Client: Which surface does the nanobody cover on this RRM domain-containing protein from Pentapetalae?

The target is MTNSSVYVGNLHEGVNNRVLYDILIQAGYVIDLYIPYDMETNKHKGFAFVKYETKEIADYAVKLFSDIVILYEKTLKFAISRPMTTPNIPSRPSSNRRVYGK

The starting nanobody is QVQLVESGGGVVQPGRSLRLSCAASGSLEGFLVMGWYRQAPGKQRELVASILNSGDIPNYADSVKGRFTISRDNSKNTMYLQMNSLKPEDTAVYYCYALDASYWGDSFSPSHDYWGQGTQVTVSS

Predicted starting complex, target first:
Amino acid sequence: MTNSSVYVGNLHEGVNNRVLYDILIQAGYVIDLYIPYDMETNKHKGFAFVKYETKEIADYAVKLFSDIVILYEKTLKFAISRPMTTPNIPSRPSSNRRVYGK
Amino acid sequence: QVQLVESGGGVVQPGRSLRLSCAASGSLEGFLVMGWYRQAPGKQRELVASILNSGDIPNYADSVKGRFTISRDNSKNTMYLQMNSLKPEDTAVYYCYALDASYWGDSFSPSHDYWGQGTQVTVSS
């Protein structure tokens, strides 16, 4: 199992997908970038997750960006995050997308 | 499916401490991030603190940094918020929150967020 996901924390509310993506691609090919939003406040939650093509790229990104990326006077935090795993949903139908426990 | 239940709220004097607990009905290992939000009367809810499950990396709102500490105990399926040096402006309903790891990576569709019912914290003399 290859862990190629990176947590990006300490995001000022003004940081958006485009700004973050333009930084993240400097380390390598980005498969996916996810910034969770609170739809009631229309603000992101202060963190994001990026999936790189390989574990080596993810490790490089953490080393490259840690303690040097500053946006809106906030220094971003970078750490290897856990890959996506099976959640706390009991059983699920055969589907590519999980149905959250409704 | 997963339930989050907060406890530990109350009425305290300024400068005192409270410890909030958030008990989950299942394992915390399925969550990517957990955290605390608060909502004061007439305001939008705001992030107080969050913790990345991988490596327990915390993140804090500027207004609570240095005073509040977020932590988890996976053996008890419980997340905590230690609130020290409480101020009247910390008065709010505090909600625990969790983001399900299996669903990140979808577009702007809401991830599957789990929210507790809230616990009241009141700081007044």
């Amino acid at each position: 199992m290859t862990n190629s996901s990176v947590y990006v924390g300490n995001l000022h509310e003004g940081v958006n997908n485009r700004v973050l993506y333009d930084i993240l691609i400097q380390a390598g090919y980005v498969i996916d970038l996810y910034i969770p939003y609170d739809m009631e406040t229309n603000k992101h939650k202060g963190f994001a997750f990026v999936k790189y093509e390989t574990k080596e790229i993810a490790d490089y990104a953490v080393k490259l960006f840690s303690d040097i990326v500053i946006l809106y006077e906030k220094t971003l935090k970078f750490a290897i995050s856990r890959p996506m795993t099976t959640p706390n949903i009991p059983s699920r139908p055969s589907s590519n997308r999980r149905v959250y426990g409704k | 499916q997963v339930q989050l239940v907060e406890s530990g709220g109350g009425v305290v004097q300024p400068g005192r401490s409270l410890r909030l607990s958030c008990a989950a009905s299942g394992s915390l290992e399925g969550f990517l991030v957990m955290g605390w939000y608060r909502q004061a009367p007439g305001k939008q809810r705001e992030l107080v603190a969050s913790i990345l499950n991988s490596g327990d990396i915390p993140n804090y709102a500027d207004s609570v940094k240095g005073r509040f500490t977020i932590s988890r105990d996976n053996s008890k399926n419980t997340m905590y918020l230690q609130m020290n040096s409480l101020k009247p402006e910390d008065t709010a309903v505090y909600y625990c929150y969790a983001l399900d790891a299996s669903y990140w990576g979808d577009s702007f569709s809401p991830s599957h967020d789990y929210w507790g019912q809230g616990t009241q914290v009141t700081v007044s003399s």

Consultant: It covers the target's beta sheet, including the aromatic Y7, Y34, F47 and F49, and reaches surrounding loops that carry D38, E40, K45 and K74. Numbering is sequential along each chain, with no antibody scheme. Every structure and effect here is computed, and none has experimental confirmation.

Client: The first trial is H112L, in CDR3. What happens?

Consultant: It scores about level with the starting design, which remains the current lead. The histidine rests against target Y100, whereas leucine meets target P93 in a shifted pose that also brings binder K65 near the like-charged target K74. One contact is traded for another without evident benefit.

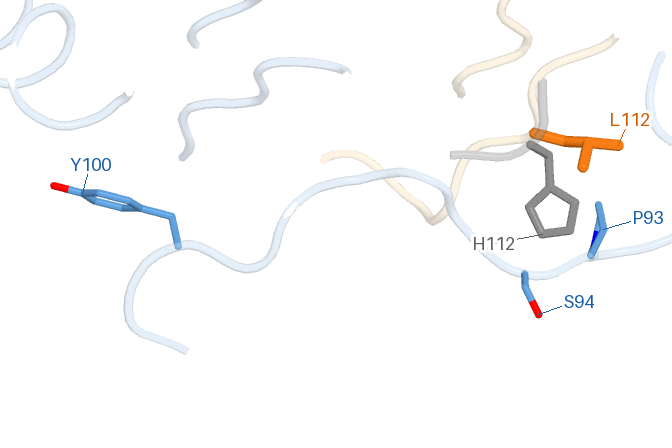
H112L near target P93, S94 and Y100, with the old side chain gray, the new one orange and target residues blue. Dashes in these pictures mark polar contacts in a single prediction; the text follows the consensus of the predictions, so the two can differ.

Client: What about N59H in CDR2 with Y97K in CDR3?

Consultant: The predicted effect is strongly negative. Binder N59 lies against target N10, and Y97 against target K45, but the variant has no reliable placement. A lysine beside K45 could be repelled, although the histidine may also contribute.

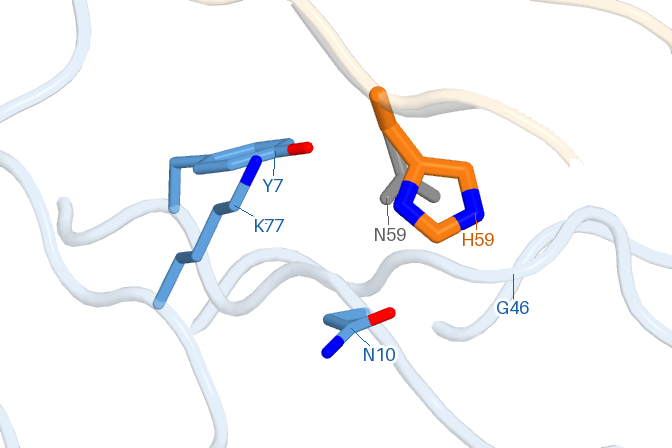
N59H, laid onto the earlier pose, near target Y7, N10 and K77.

Client: How do L99G and G105S, both in CDR3, fare?

Consultant: They score far below the current lead. Binder L99 sits against target P36 and F47, while G105 has no consistent partner. The variant's pose is uncertain. Glycine would strip away a hydrophobic contact and serine could restrict the loop, but their effects cannot be separated.

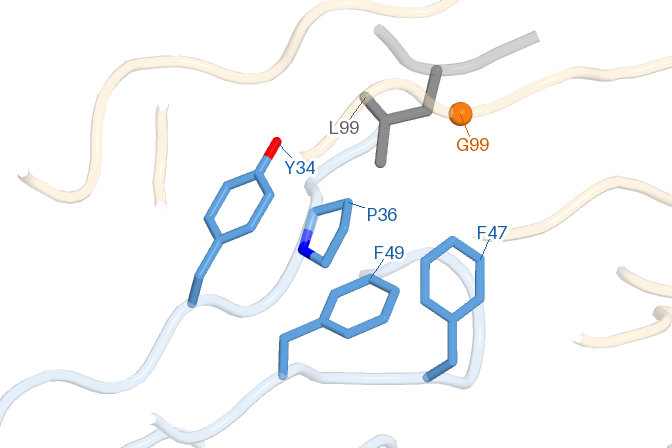
L99G near target Y34, P36, F47 and F49.

Client: And V33D in CDR1 with W104Q in CDR3?

Consultant: That pair is expected to reduce affinity sharply. Binder V33 covers target F47 and F49, and W104 lies against target Y34, K51 and M84. No dependable pose emerges. Both substitutions put polar groups into largely nonpolar contacts, and burying aspartate against aromatic rings is probably costly.

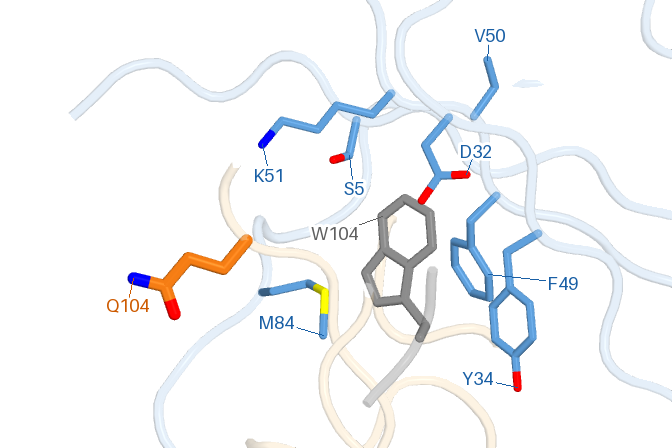
W104Q, laid onto the earlier pose, near target Y34, K51 and M84.

Client: What follows from S50F in CDR2 with S102L in CDR3?

Consultant: A large predicted loss. Binder S50 only grazes target F47, and S102 brushes target M84, T85 and R98. The larger side chains might not fit, but with no trustworthy pose for the variant, the contacts leave this unexplained.

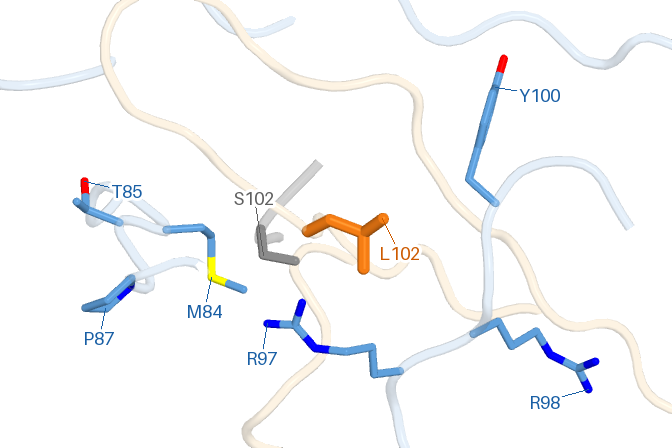
S102L near target M84, T85 and R98.

Client: What does L52F do in CDR2?

Consultant: Predicted binding is stronger, and this becomes the current lead. Leucine contacts target Y7, F49 and S81; phenylalanine keeps those and adds A79. The pose adjusts, bringing binder L32 against target R82 and binder I57 against target K77, while binder N59 hydrogen-bonds to Y7. A broad, flat ring seems to suit this aromatic part of the sheet.

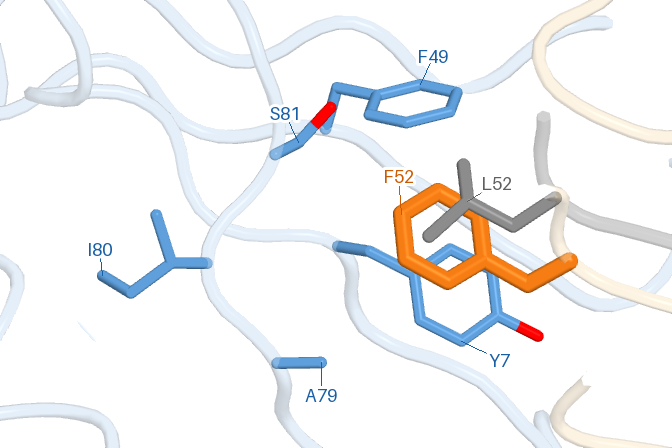
L52F near target Y7, F49, A79 and S81.

Client: How does S109R in CDR3 compare?

Consultant: The predicted effect is neutral, so it is not kept. Serine has no lasting target contact, and arginine merely skims target Y34 as the pose moves. The new charge finds no salt-bridge partner.

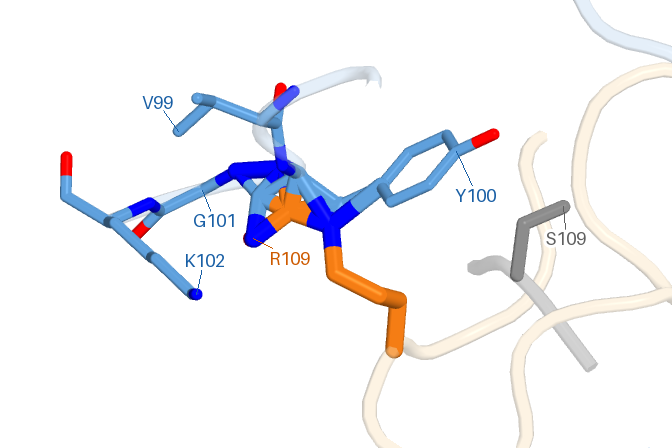
S109R, with the old binder laid onto the new pose, near target V99, Y100, G101 and K102.

Client: What about S102D with D113Y, both in CDR3?

Consultant: Predicted binding is much weaker. Binder S102 lightly touches target M84 and T85, while D113 forms a salt bridge with target K45. The variant cannot be placed with confidence. Tyrosine cannot supply that charge pairing, a plausible cause, though S102D may share responsibility.

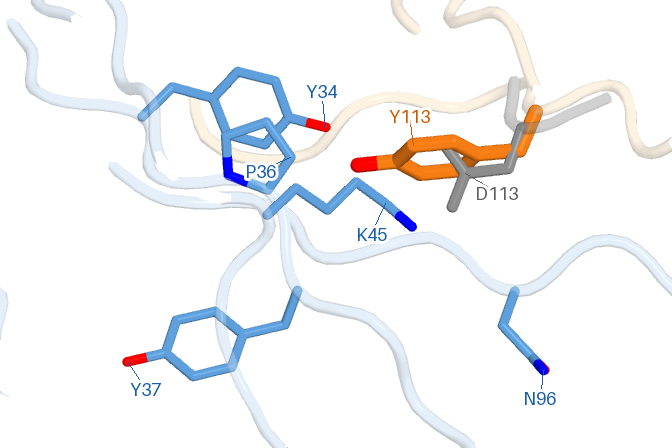
D113Y, laid onto the earlier pose, near target Y34, P36 and K45.

Client: And L99F with A101L, in the same loop?

Consultant: Together they score above the current lead and replace it. Binder position 99 goes from contacting target F47 alone to reaching Y34, P36, F47 and F49. Position 101 exchanges target M84 for Y34 and F49. In the shifted pose, binder Y103 meets target K51 and binder D106 meets target I31. Fuller hydrophobic coverage of the aromatic patch probably helps, but the credit belongs to the pair.

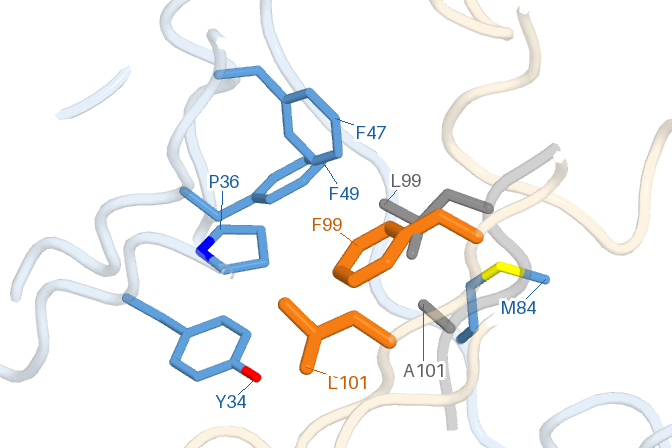
L99F and A101L near target Y34, P36, F47, F49 and M84.

Client: What is the outcome of G105F with D113P in CDR3?

Consultant: They score far below the current lead. Binder G105 just reaches target K51, and D113 pairs with target K45; the variant has no convincing pose. Proline removes that charge, and both substitutions restrict the backbone, so either could disturb the loop.

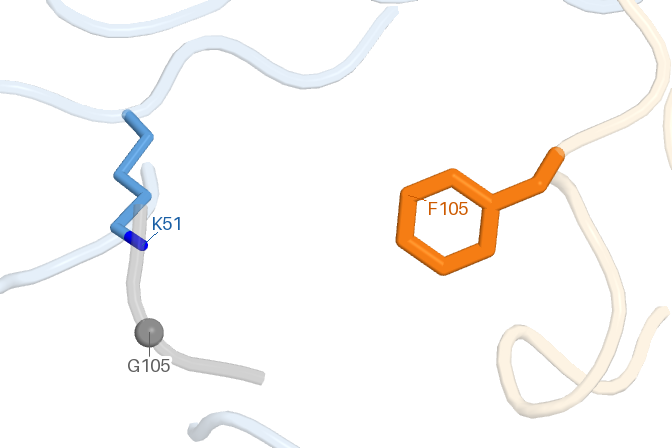
G105F, laid onto the earlier pose, near target K51.

Client: How about S107T with H112Y, also in CDR3?

Consultant: Predicted binding is essentially unchanged, and the current lead stays. Threonine, like serine, only brushes target D32. Tyrosine replaces histidine's faint contact with target P87 by resting on target P90, but binder L32 loses target M84. These changes may offset each other.

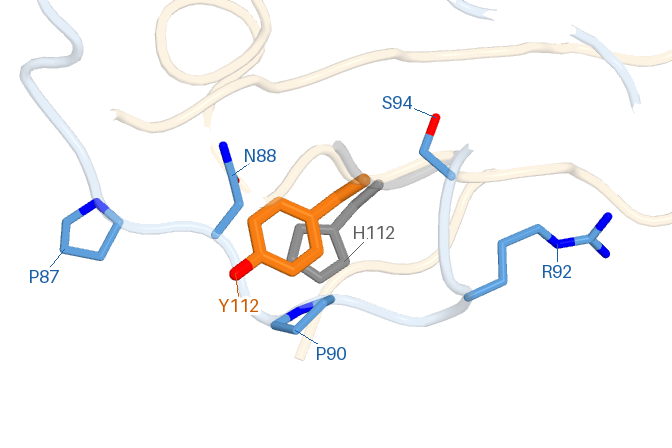
H112Y near target P87, P90 and R92.

Client: What happens with F52G in CDR2 and S107N in CDR3?

Consultant: The predicted effect is heavily negative. Binder F52 spans target Y7, F49, A79 and S81, whereas glycine scarcely reaches Y7. Asparagine gives up the light touch on target D32. The pose moves, and despite new contacts elsewhere, binder L101, Y103 and D106 lose target F49, K51 and I31, respectively. Removing the ring is the likelier cause, given L52F, though it is not isolated here.

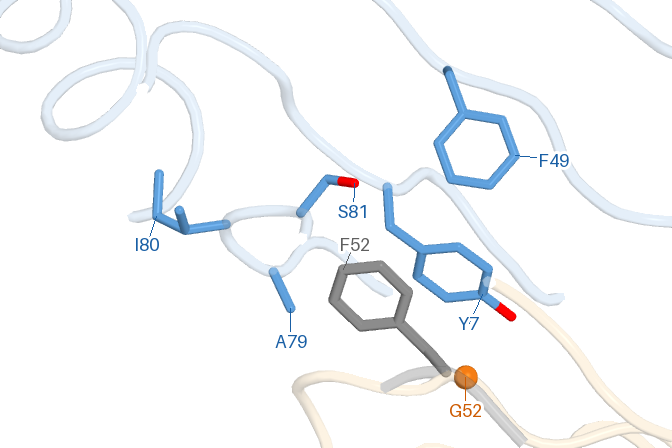
F52G near target Y7, F49, A79 and S81.

Client: And I57Y in CDR2 with D100I in CDR3?

Consultant: These are expected to reduce affinity greatly. Tyrosine keeps isoleucine's contact with target K77 and adds Y7 and A79, while binder position 100 loses a marginal contact with target N88. In the altered pose, binder P110 gains target P93 and S94, and binder D106 loses target I31. The contacts do not explain so large a drop.

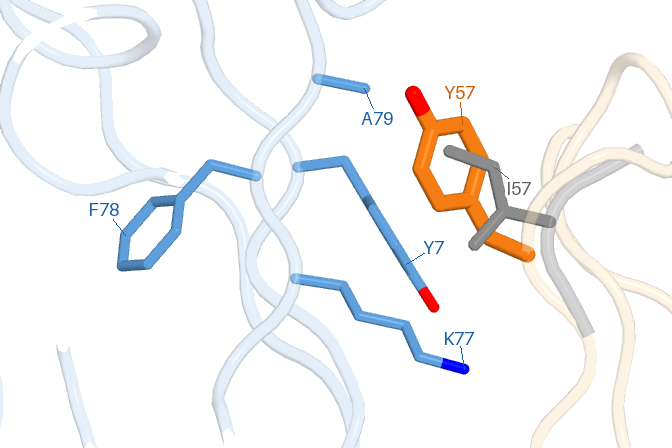
I57Y near target Y7, K77 and A79.

Client: What does H112Y do by itself?

Consultant: It scores on a par with the current lead and is not adopted. In place of histidine's glancing contact with target P87, tyrosine lies against target P90 and P93. Binder Q1 gains target S91, while binder L32 again loses target M84. With leucine also neutral earlier, position 112 appears tolerant.

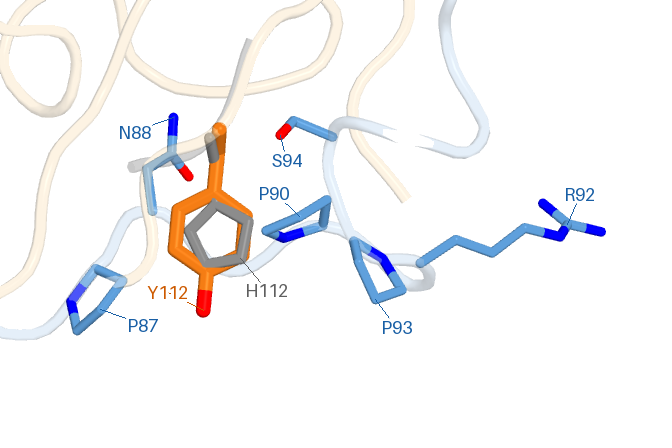
H112Y near target P87, P90 and P93.

Client: And S102E, in CDR3?

Consultant: There is no clear predicted gain or loss, so serine stays. It rests on target T85, whereas glutamate forms a salt bridge with target R97. A charge pair on a probably mobile loop may barely repay the cost of shedding water.

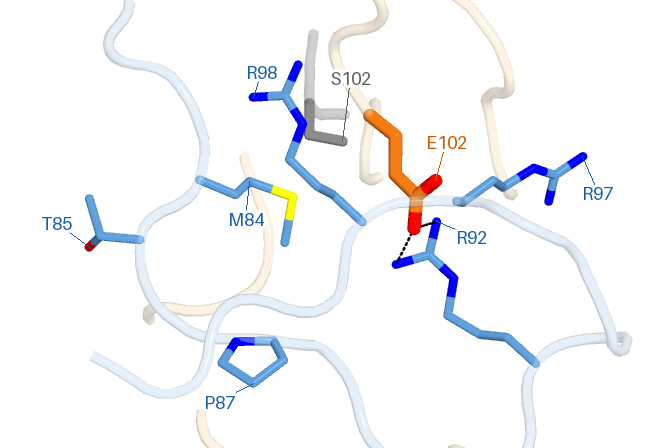
S102E near target T85 and R97.

Client: How does V33Y in CDR1 fare?

Consultant: Predicted binding is far weaker. Valine sits on target F47 and F49; tyrosine keeps F47 but trades F49 for Y7. The pose shifts, separating binder L32 from target M84, binder Y103 from target K51 and binder D106 from target I31. The ring seems too bulky for this spot.

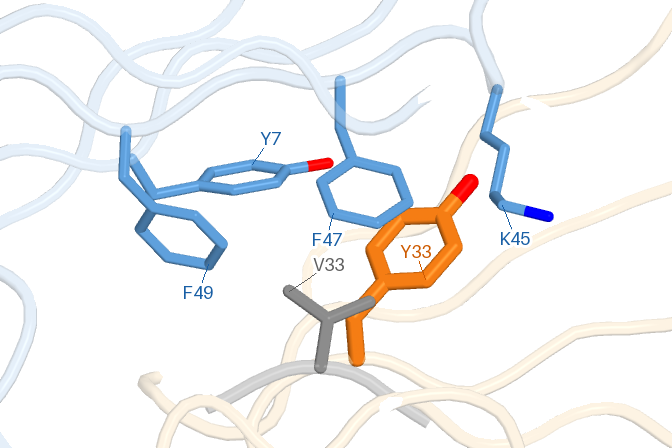
V33Y near target Y7, F47 and F49.

Client: What about V33T in CDR1 with G105I in CDR3?

Consultant: They bring a large predicted loss. Threonine holds target F47 but loses F49, and isoleucine lacks glycine's slight contact with target K51. As the pose changes, binder W104 takes over target K51 from Y103, while binder L101 and D106 lose target F49 and I31. Threonine is valine's size, so its polarity may matter, or the loop may need its glycine.

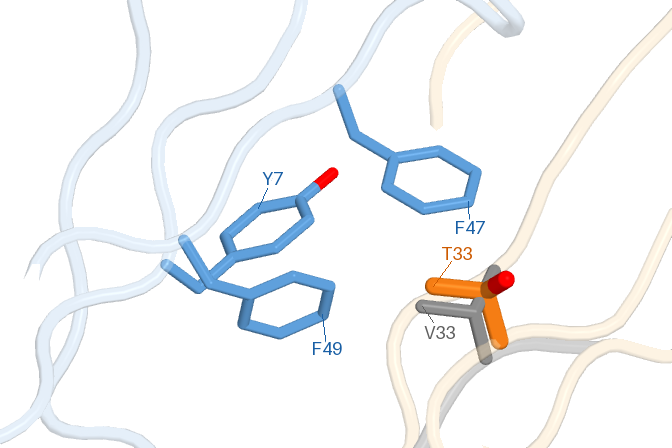
V33T near target Y7, F47 and F49.

Client: What is the effect of G30S in CDR1 with S111G in CDR3?

Consultant: The predicted effect is positive, making this the current lead. Binder position 30 goes from grazing target N88 to a backbone hydrogen bond with target R82. S111 touches and hydrogen-bonds to target Y34; glycine keeps a bond through its backbone. In the new pose, binder V33 gains target Y7, binder Y103 hydrogen-bonds to target S5, and binder P110 meets target P93. Binder R45 loses its packing against target E40, and binder D106 loses target I31. Better seating of the loops may explain the result, with neither substitution isolated.

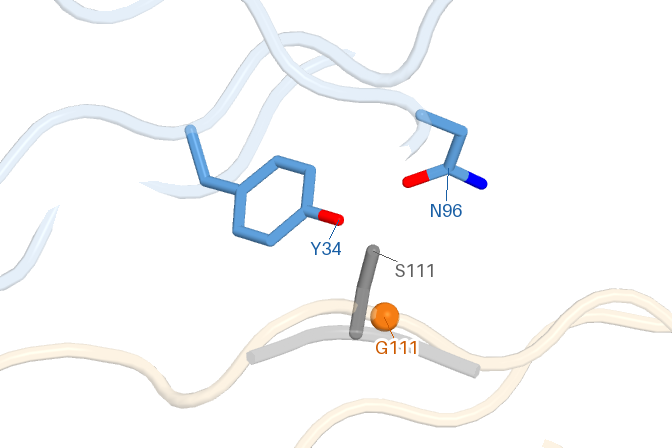
S111G near target Y34 and N96.

Client: Which design is best overall?

Consultant: That last one, carrying G30S, L52F, L99F, A101L and S111G. It scores far above the start, and its predicted interface is confident.

Its sequence is QVQLVESGGGVVQPGRSLRLSCAASGSLESFLVMGWYRQAPGKQRELVASIFNSGDIPNYADSVKGRFTISRDNSKNTMYLQMNSLKPEDTAVYYCYAFDLSYWGDSFSPGHDYWGQGTQVTVSS

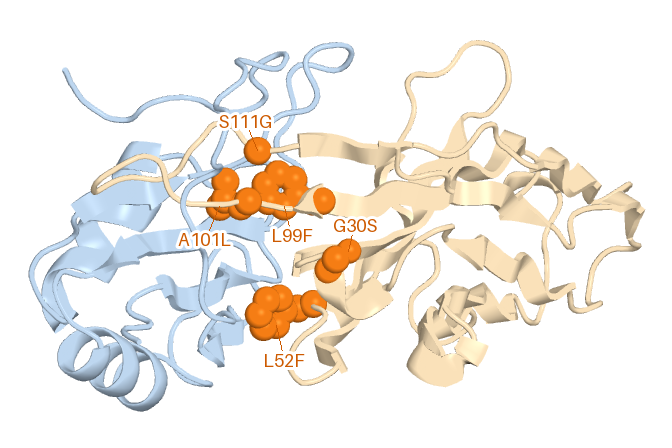
The final complex, with the target pale blue, the binder pale orange and side chains that differ from the start as orange spheres.

Client: So what does this target want from a binder?

Consultant: The predictions favor well-fitted hydrophobic coverage of target Y7, Y34, F47 and F49. On the binder, that means phenylalanine at 52, the phenylalanine and leucine pair at 99 and 101, and a compact, nonpolar valine at 33. Binder F108 also lies across the sheet in the final model, though no trial tests it.

Around that core, the favored design pairs binder D113 with target K45, binder R45 with target D38 and E40, binder D62 with target K74, and binder D100 with target R82. It also makes backbone hydrogen bonds from S30 and G111 to target R82 and Y34.

The predictions argue against bulk at binder position 33. Less certainly, since the evidence comes from paired substitutions, they disfavor polarity there, glycine at 52 or 99, and replacing G105 or D113. The substitutions tried singly at 102, 109 and 112 bring no predicted gain, so the models favor a close fit on the aromatic sheet over extra contacts at its edges.